The target is a ClbS/DfsB family four-helix bundle protein from Chloroflexota.

Target sequence: MTPKIQLLETLKSRRAEWDALLASVGEERMDIPGAAGHWSVKDILSHVTAYERWLVEWLTAASQNTFPAPSPLDDADIERRNARVYESTRVMSLQDVMNDARQNFEALLDIIEILSDDYFDNPQTAEWFMKPYWSKMKTVPDAVINLSVDHYEEHIPSIMAWVGGRYTCPGGRCQGRTSATQ

Starting minibinder sequence: MSGLSKEEQKELTKKRAIEVVAEMYALVDENKDSNLKDPEVRKEVDEKHEEFIILILIHNELNQ

In silico complex, binder last:
């Protein structure tokens, strides 16, 4: 099994867990604030989707040997860029947020299938665009995992605690902190 | 810059854009203990961010 195929299988499997969690929250609860500080589950979904879209746009443009269009996520001030994404996406309907999340994950799978095997076999192929933004992520698979399914995972504990009523999240680092690190 | 081919201009623009992003992150890392509250540091970060936006737009125009 090639590194590309292994990555695709990992993404699909771990995304299915994320989708199952969101289904268990239920649409009636997704727009209620408090899952992570003042953020609703809808806001968390928009937040992880924005980072996934940024990843897809970079991979797409890099495959064409160019830069993507400017993004709010290009700002190195993590708190400021996360706040900008929150303000711009909180006005979207839940249905639009959910559709956007689905479409961006499908686009991620599509770009991975299109990328030449060199991106997965030779780290030097991607070095030029990964160094300044993603310096802690040494390979394209690392960056893909970090900015997608690992990012969802960072938010799962606070969502699960909020749904279950067992875990007090808002004072415990869920608001802003998890968002600020990404 | 005059006299450079289109390909040379694209390469220089790409290199400068990469440098600008690295400089922007270095400013943020040097100042994260202050949470970027120094107005002069915030201004420098904003200027790097704006320079990056301009450079990627120039590069993308040259790439067409």
């Amino acid at each position: 099994m090639t590194p590309k195929i292994q990555l695709l299988e990992t993404l699909k499997s771990r995304r299915a867990e994320w989708d199952a969690l969101l289904a268990s929250v239920g649409e009636e609860r997704m727009d209620i604030p408090g899952a992570a500080g003042h953020w609703s589950v809808k806001d968390i979904l928009s937040h992880v989707t924005a980072y996934e879209r940024w990843l897809v746009e970079w991979l797409t443009a890099a495959s064409q040997n160019t830069f993507p269009a400017p993004s709010p996520l290009d700002d190195a001030d993590i708190e400021r860029r996360n706040a900008r994404v929150y303000e711009s996406t909180r006005v979207m309907s839940l249905q639009d947020v959910m559709n956007d999340a689905r479409q961006n994950f499908e686009a991620l799978l599509d770009i991975i299938e299109i990328l030449s095997d060199d991106y997965f076999d030779n780290p030097q192929t991607a070095e030029w665009f990964m160094k300044p933004y993603w310096s802690k992520m040494k390979t394209v698979p690392d960056a893909v995992i970090n900015l997608s399914v690992d990012h969802y995972e960072e938010h799962i504990p606070s969502i699960m605690a909020w749904v279950g009523g067992r875990y007090t999240c808002p004072g415990g680092r869920c608001q802003g902190r998890t968002s600020a690190t990404q | 810059m005059s006299g450079l081919s289109k390909e040379e201009q694209k390469e220089l623009t790409k290199k400068r854009a990469i440098e600008v992003v690295a400089e922007m992150y270095a400013l943020v890392d040097e100042n994260k203990d202050s949470n970027l509250k120094d107005p002069e540091v915030r201004k420098e970060v904003d200027e790097k961010h704006e320079e990056f936006i301009i450079l990627i737009l120039i590069h993308n125009e040259l790439n067409q």

All structures and binding changes described here were computed, and none was confirmed by measurement.

## Mutant 1: L36D

L36, in the binder's loop, rested against the target's D77. Relative to the starting design, L36D made a predicted equivalent binder. The aspartate found no lasting partner, suggesting that the leucine's contact contributed little. The starting sequence remained the working design.

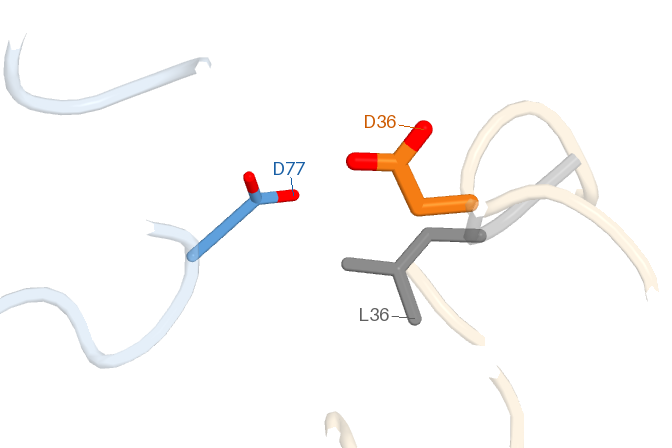
L36D beside the target's D77, with the old side chain gray, the new one orange and target residues blue. These views use one predicted model apiece and draw its polar contacts as dashes; the text follows the consensus of the predictions, so the two can differ.

## Mutant 2: I18L, Y25F, V28I, H59Y

In the binder's first helix, I18 touched the target's W128 and P132, Y25 touched A76 and Y133 and hydrogen-bonded to R81, and V28 touched A76. In the second helix, H59 lay against the target's T66 and F67, hydrogen-bonding to T66.

With these substitutions, the binder was predicted to hold the target far less firmly, and they were dropped. No reliable binding arrangement emerged. Phenylalanine lacks tyrosine's hydrogen-bonding hydroxyl, but no individual substitution could be blamed.

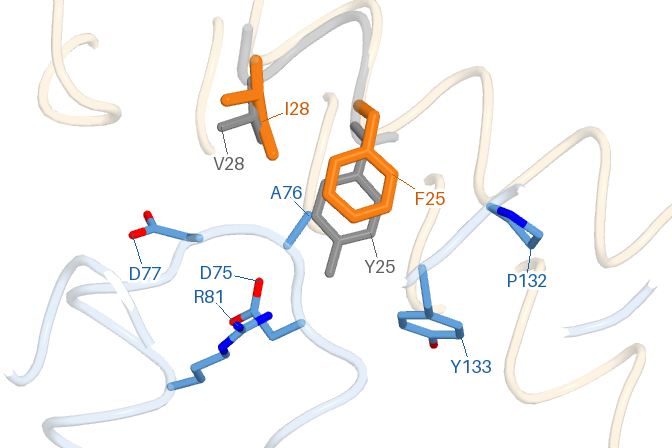
Y25F and V28I overlaid on the earlier pose, near the target's A76, R81 and Y133.

## Mutant 3: A22E

A22, in the first helix, only grazed the target's P132. The predicted consequence of A22E was preserved binding. The glutamate formed a salt bridge with the target's K131, but such pairs often gain little when they must compete with water. The working design kept alanine.

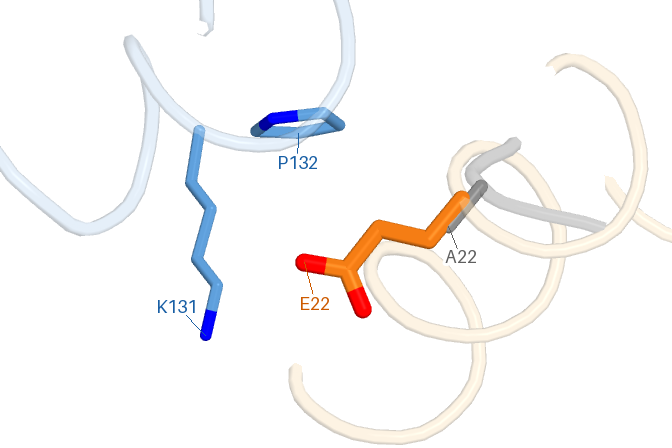
A22E with the target's K131 and P132.

## Mutant 4: Y25F, V28P, D46E, H59L

Y25 and V28 shared the target's A76, with Y25 also reaching R81 and Y133. In the binder's second helix, D46 formed a salt bridge with the target's R80, and H59 met T66 and F67.

Relative to the working design, this mutant was a far poorer binder in the prediction and was discarded. It could not be placed confidently on the target. Proline may have disrupted the first helix, although the loss of hydrogen-bonding groups at 25 and 59 could also have mattered.

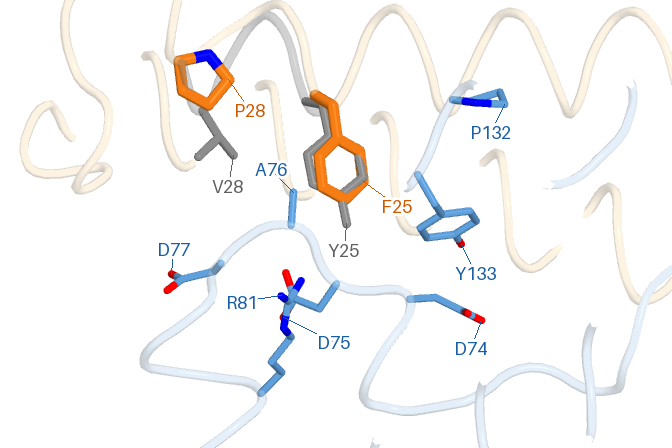
Y25F and V28P near the target's A76, R81 and Y133.

## Mutant 5: H59I

The binder's H59 both packed against the target's T66 and F67 and hydrogen-bonded to T66. With H59I, the modelled binder held the target less firmly, so histidine stayed.

Isoleucine retained the F67 contact, but neither it nor neighboring N60 bonded to T66. The binder's K14 also left the target's W128, while gaining a hydrogen bond to the N65 backbone. Losing the polar contacts around T66 was a plausible cause.

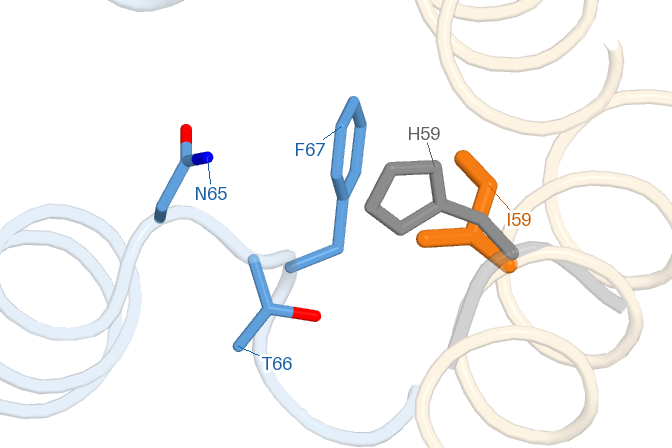
H59I with the target's N65, T66 and F67.

## Mutant 6: I56L

I56, in the second helix, sat against the target's F67 and P70. The computed consequence of I56L was weakened binding, and it was rejected. Leucine touched the same residues, so the contacts offered no explanation. Isoleucine's branching near the backbone may simply have fitted this nonpolar patch better.

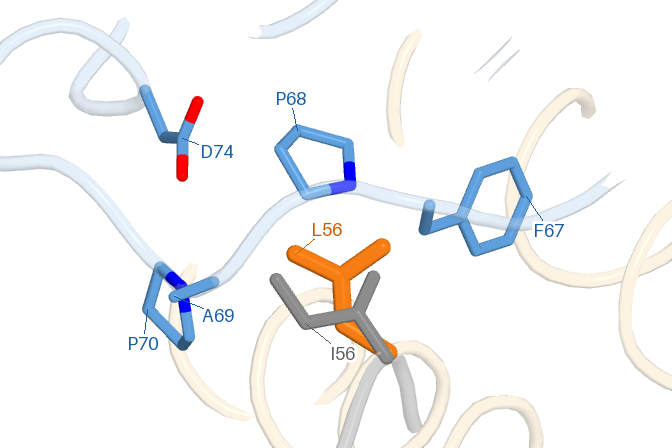
I56L with the target's loop from F67 to P70, and D74.

## Mutant 7: N60Q

N60, late in the second helix, hydrogen-bonded to the target's T66. N60Q made a predicted poorer binder than the working design and was set aside. Glutamine lost that bond and merely brushed the target's F67, P68 and A69. It carries the same amide on a longer arm, which suggested that reach mattered.

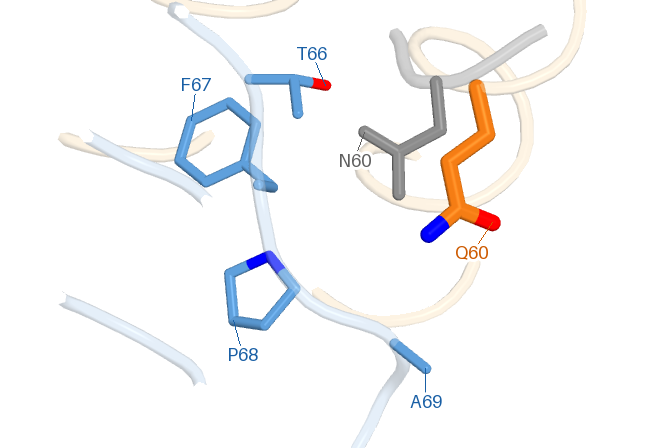
N60Q with the target's T66, F67, P68 and A69.

## Mutant 8: V21A

V21, in the first helix, touched the target's P132 and Y133. With V21A, the binder was expected to hold the target about as firmly. Alanine still reached P132, so the lost Y133 contact appeared dispensable. The working design was unchanged.

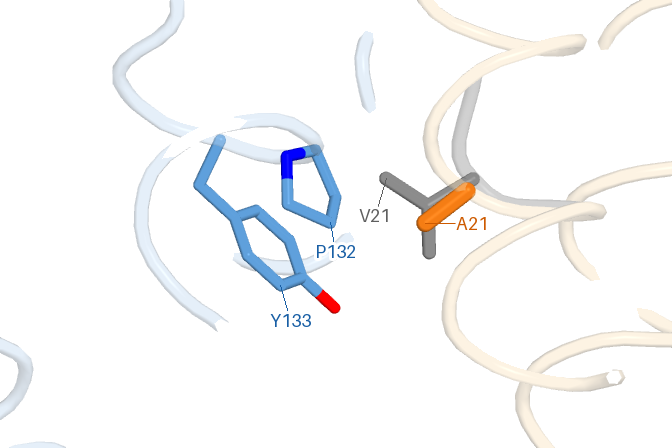
V21A with the target's P132 and Y133.

## Mutant 9: N60F

This substitution put an aromatic ring in place of the binder amide that bonded to the target's T66. The predicted consequence was weakened binding, and N60F was not kept. The ring settled against the target's F67, but that packing apparently could not replace the hydrogen bond.

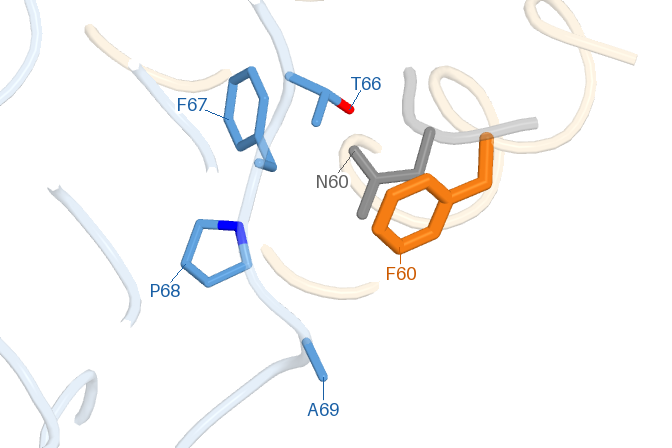
N60F beside the target's loop from T66 to A69.

## Mutant 10: A17Y

The small A17, in the first helix, lay against the target's F67. Relative to the working design, A17Y made a poorer binder in the model, so alanine remained. Tyrosine kept F67, reached the target's W58 and hydrogen-bonded to Y133. These added contacts did not explain the decline, though so large a ring may have crowded the interface.

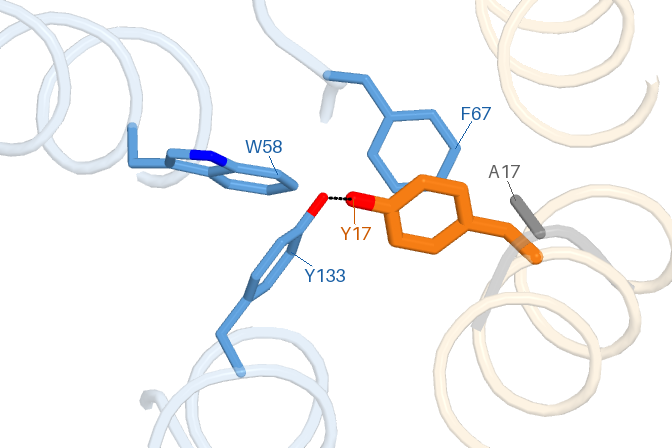
A17Y among the target's W58, F67 and Y133.

## Mutant 11: N60M

Flexible, nonpolar methionine replaced the binder's N60, the partner of the target's T66. With N60M, the binder was predicted to hold the target less firmly, and asparagine again stayed. Methionine leaned on the target's A69, and the binder's I18 gained contact with F67. All replacements so far had lost the T66 bond, pointing to a need for a short polar side chain.

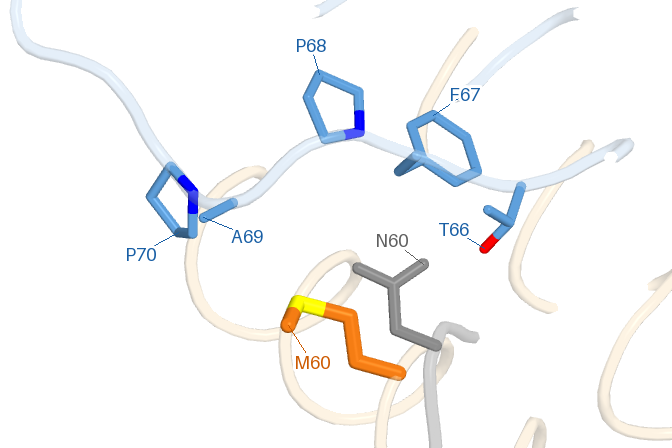
N60M beside the target's loop from T66 to P70.

## Mutant 12: A22Q, R42K, F52Q, I53S

The binder's A22 grazed the target's P132. In the second helix, R42 formed a salt bridge with the target's D77 while lying near the like-charged R80, F52 touched D74 and Y133, and I53 touched P70. The computed consequence of these substitutions was strengthened binding, and this mutant became the working design.

Q22 packed against P132. K42 kept the salt bridge and the nearby like charge, adding a backbone hydrogen bond with R80. Q52 stayed against D74 and hydrogen-bonded to Y133, while S53 still touched P70. Elsewhere, the binder's H49 bonded to the target's S71 backbone, and its D46 packed against R80, though close to the like-charged D75. Smaller, polar residues at 52 and 53 may have suited this partly charged surface, but no substitution's share was isolated.

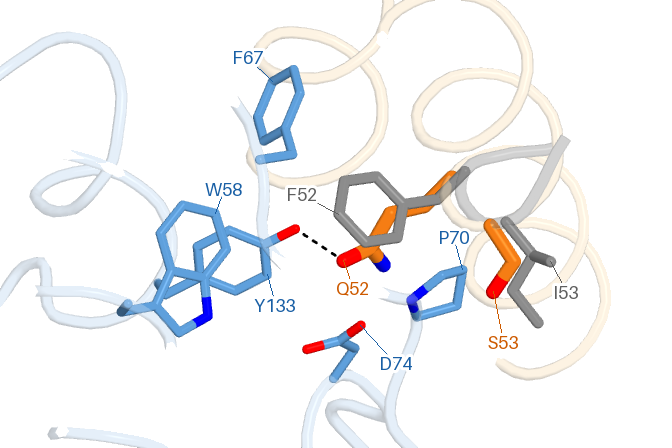
F52Q and I53S near the target's P70, D74 and Y133.

## Mutant 13: Y25F, Q52M, S53F, N60Y

In the working design, Y25 touched the target's A76, Q52 met D74 and Y133, and S53 met P70. N60 hydrogen-bonded to T66 and the backbone of F67, against which it also packed.

These substitutions made a predicted far poorer binder and were dropped. No trustworthy pose was found. Trading small polar groups for bulkier, greasier ones may have broken hydrogen bonds, consistent with the earlier results at 60, but the causes could not be separated.

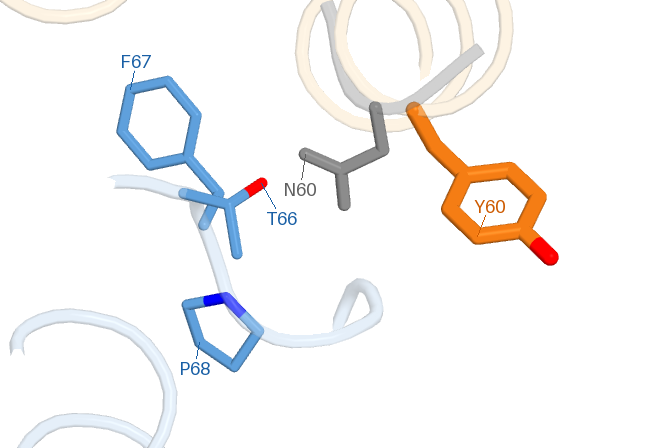
N60Y overlaid on the earlier pose, beside the target's T66, F67 and P68.

## Mutant 14: V21M

The binder's V21 still rested on the target's P132 and Y133. With V21M, the modelled binder held the target about as firmly, and valine was retained. Methionine additionally reached the target's W58 and F67. The binder's Y25 gained P132, while its Q52 lost D74. Together with V21A, this suggested a position tolerant of different nonpolar sizes.

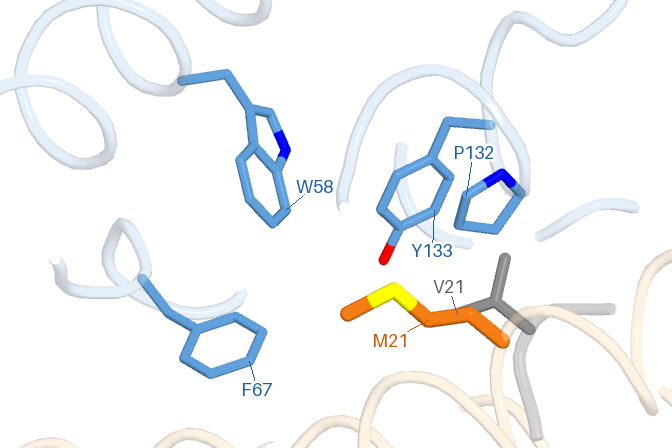
V21M among the target's W58, F67, P132 and Y133.

## Mutant 15: N35I

N35, in the binder's loop, had no stable contact with the target. The predicted consequence of N35I was greatly weakened binding, and it was discarded. The complex had no dependable pose, and lost contacts could not account for that. Asparagine readily adopts turn shapes that isoleucine resists, so it may have helped the loop position the helices.

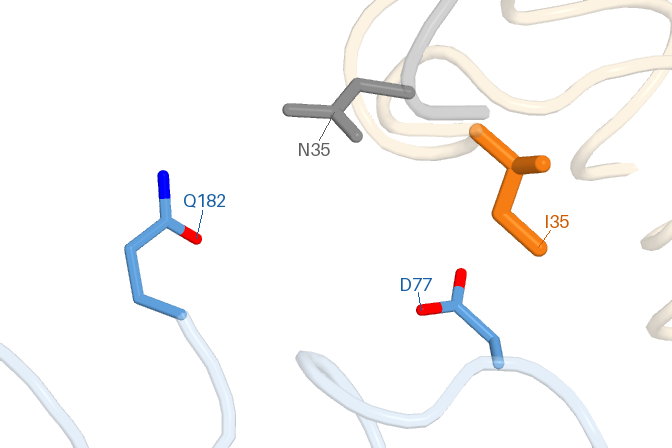
N35I overlaid on the earlier pose, with the target's D77 and Q182.

## Mutant 16: K32N

K32, also in the loop, likewise lacked a lasting target partner. Relative to the working design, K32N made a predicted better binder and was carried forward.

Asparagine made no steady target contact either. However, the binder's I18 gained the target's F67 and its M24 gained D75, while its V28 left A76. The benefit was probably indirect, perhaps a change in the loop that reseated the first helix.

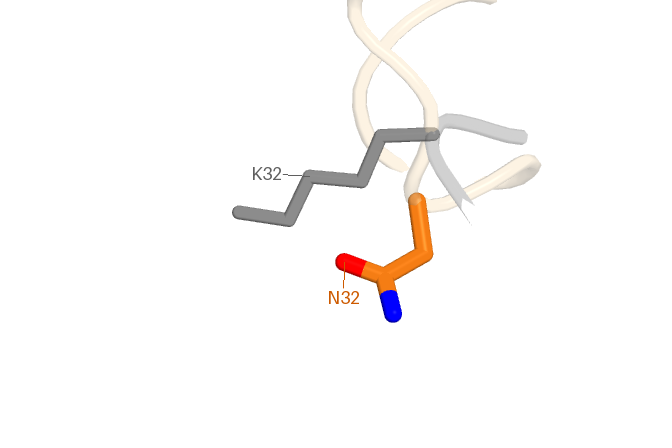
K32N, with no target residue close enough to be drawn.

## Mutant 17: K14M, Y25K, Q52H, S53E

K14, in the first helix, lay against the target's F67 and W128. The binder's Y25 touched A76, its Q52 touched D74 and hydrogen-bonded to Y133, and its S53 touched P70. With these substitutions, the binder was predicted to hold the target far less firmly, and none was kept.

The binder shifted position. M14 retained only F67, K25 moved to P132, H52 bonded to the target's K131, and E53 lay near the negative D74. The binder's M24, K42 and V45 also lost contacts with D75, R80 and A76, respectively. Charge repulsion may have contributed, but was not tested alone.

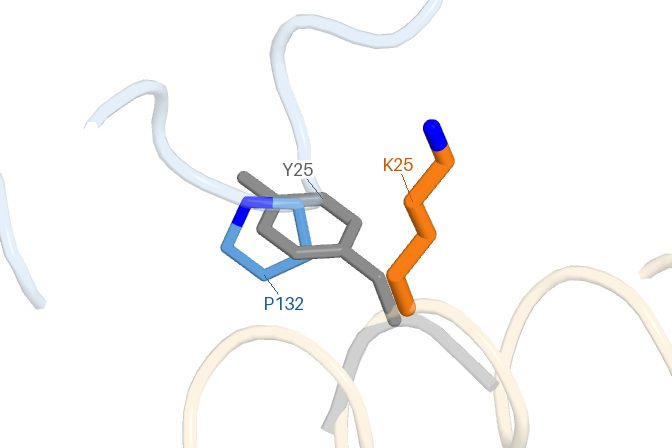
Y25K near the target's P132, with the old binder overlaid on the new pose.

## Mutant 18: S34H, L36F, K42S, H49N

In the binder's loop, S34 grazed the target's I78 and L36 touched D77. K42 paired with D77 and bonded to R80, while H49 bonded to the target's S71 backbone and lay against P72, D74 and D75. The computed consequence was greatly weakened binding, so the working design stood.

Again the binder moved. H34 and F36 only skimmed the target, S42 had no steady partner, and N49 bonded to the target's K131 and D74 backbone. The binder's K14 and I18 lost packing, despite new polar contacts elsewhere, including a salt bridge from its D29 to the target's K138. Removing K42 and H49 together may have released the second helix from the target's acidic stretch.

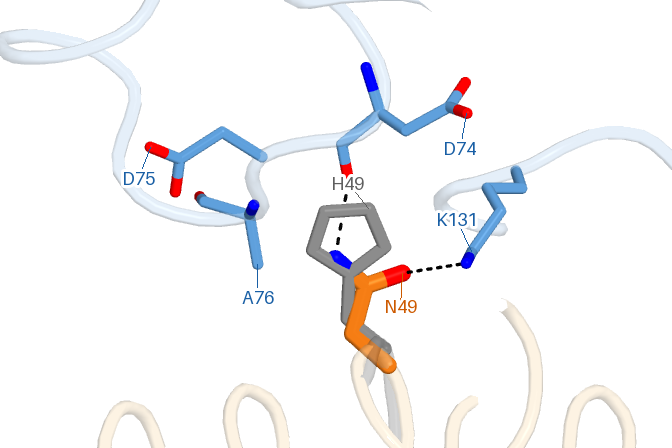
H49N near the target's D74, D75, A76 and K131, with the old binder overlaid on the new pose.

## What the target wants from a binder

The best design was mutant 16, carrying A22Q, K32N, R42K, F52Q and I53S. It was predicted to bind far better than the starting design, with a confidently modelled interface.

Final sequence: MSGLSKEEQKELTKKRAIEVVQEMYALVDENNDSNLKDPEVKKEVDEKHEEQSILILIHNELNQ

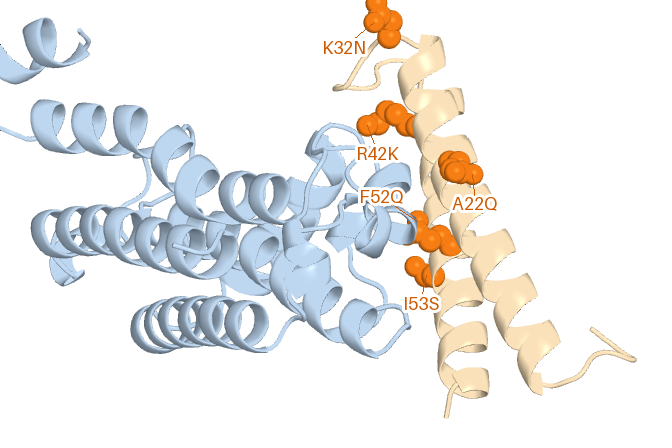
The final complex, with the target pale blue, the binder pale orange and side chains that differ from the start as orange spheres.

The predictions favored close nonpolar packing around the target's F67 and P70, with a small residue at binder position 17 and isoleucine at 56. Beside that patch, they favored histidine at 59 and asparagine at 60, whose short amide could bond to T66. Binder positions 14, 18 and 21 covered the target's F67, W128, P132 and Y133, with 21 tolerating several nonpolar sizes.

Along the target's S71 to R84, the favored design offered a positive residue at 42 for D77, an acid at 46 for R84, histidine at 49, and small or polar side chains at 52 and 53, while M24, Y25 and V45 covered A76. These preferences were less certain, because none of those positions was changed alone. In the binder's loop, the predictions favored asparagine at 32 and 35, although neither steadily touched the target.

The predictions argued against bulk at 17, longer side chains at 60 and isoleucine at 35 or 59, and more tentatively against an acid at 53 or proline in the first helix. Extra contacts alone did not reliably improve predicted binding.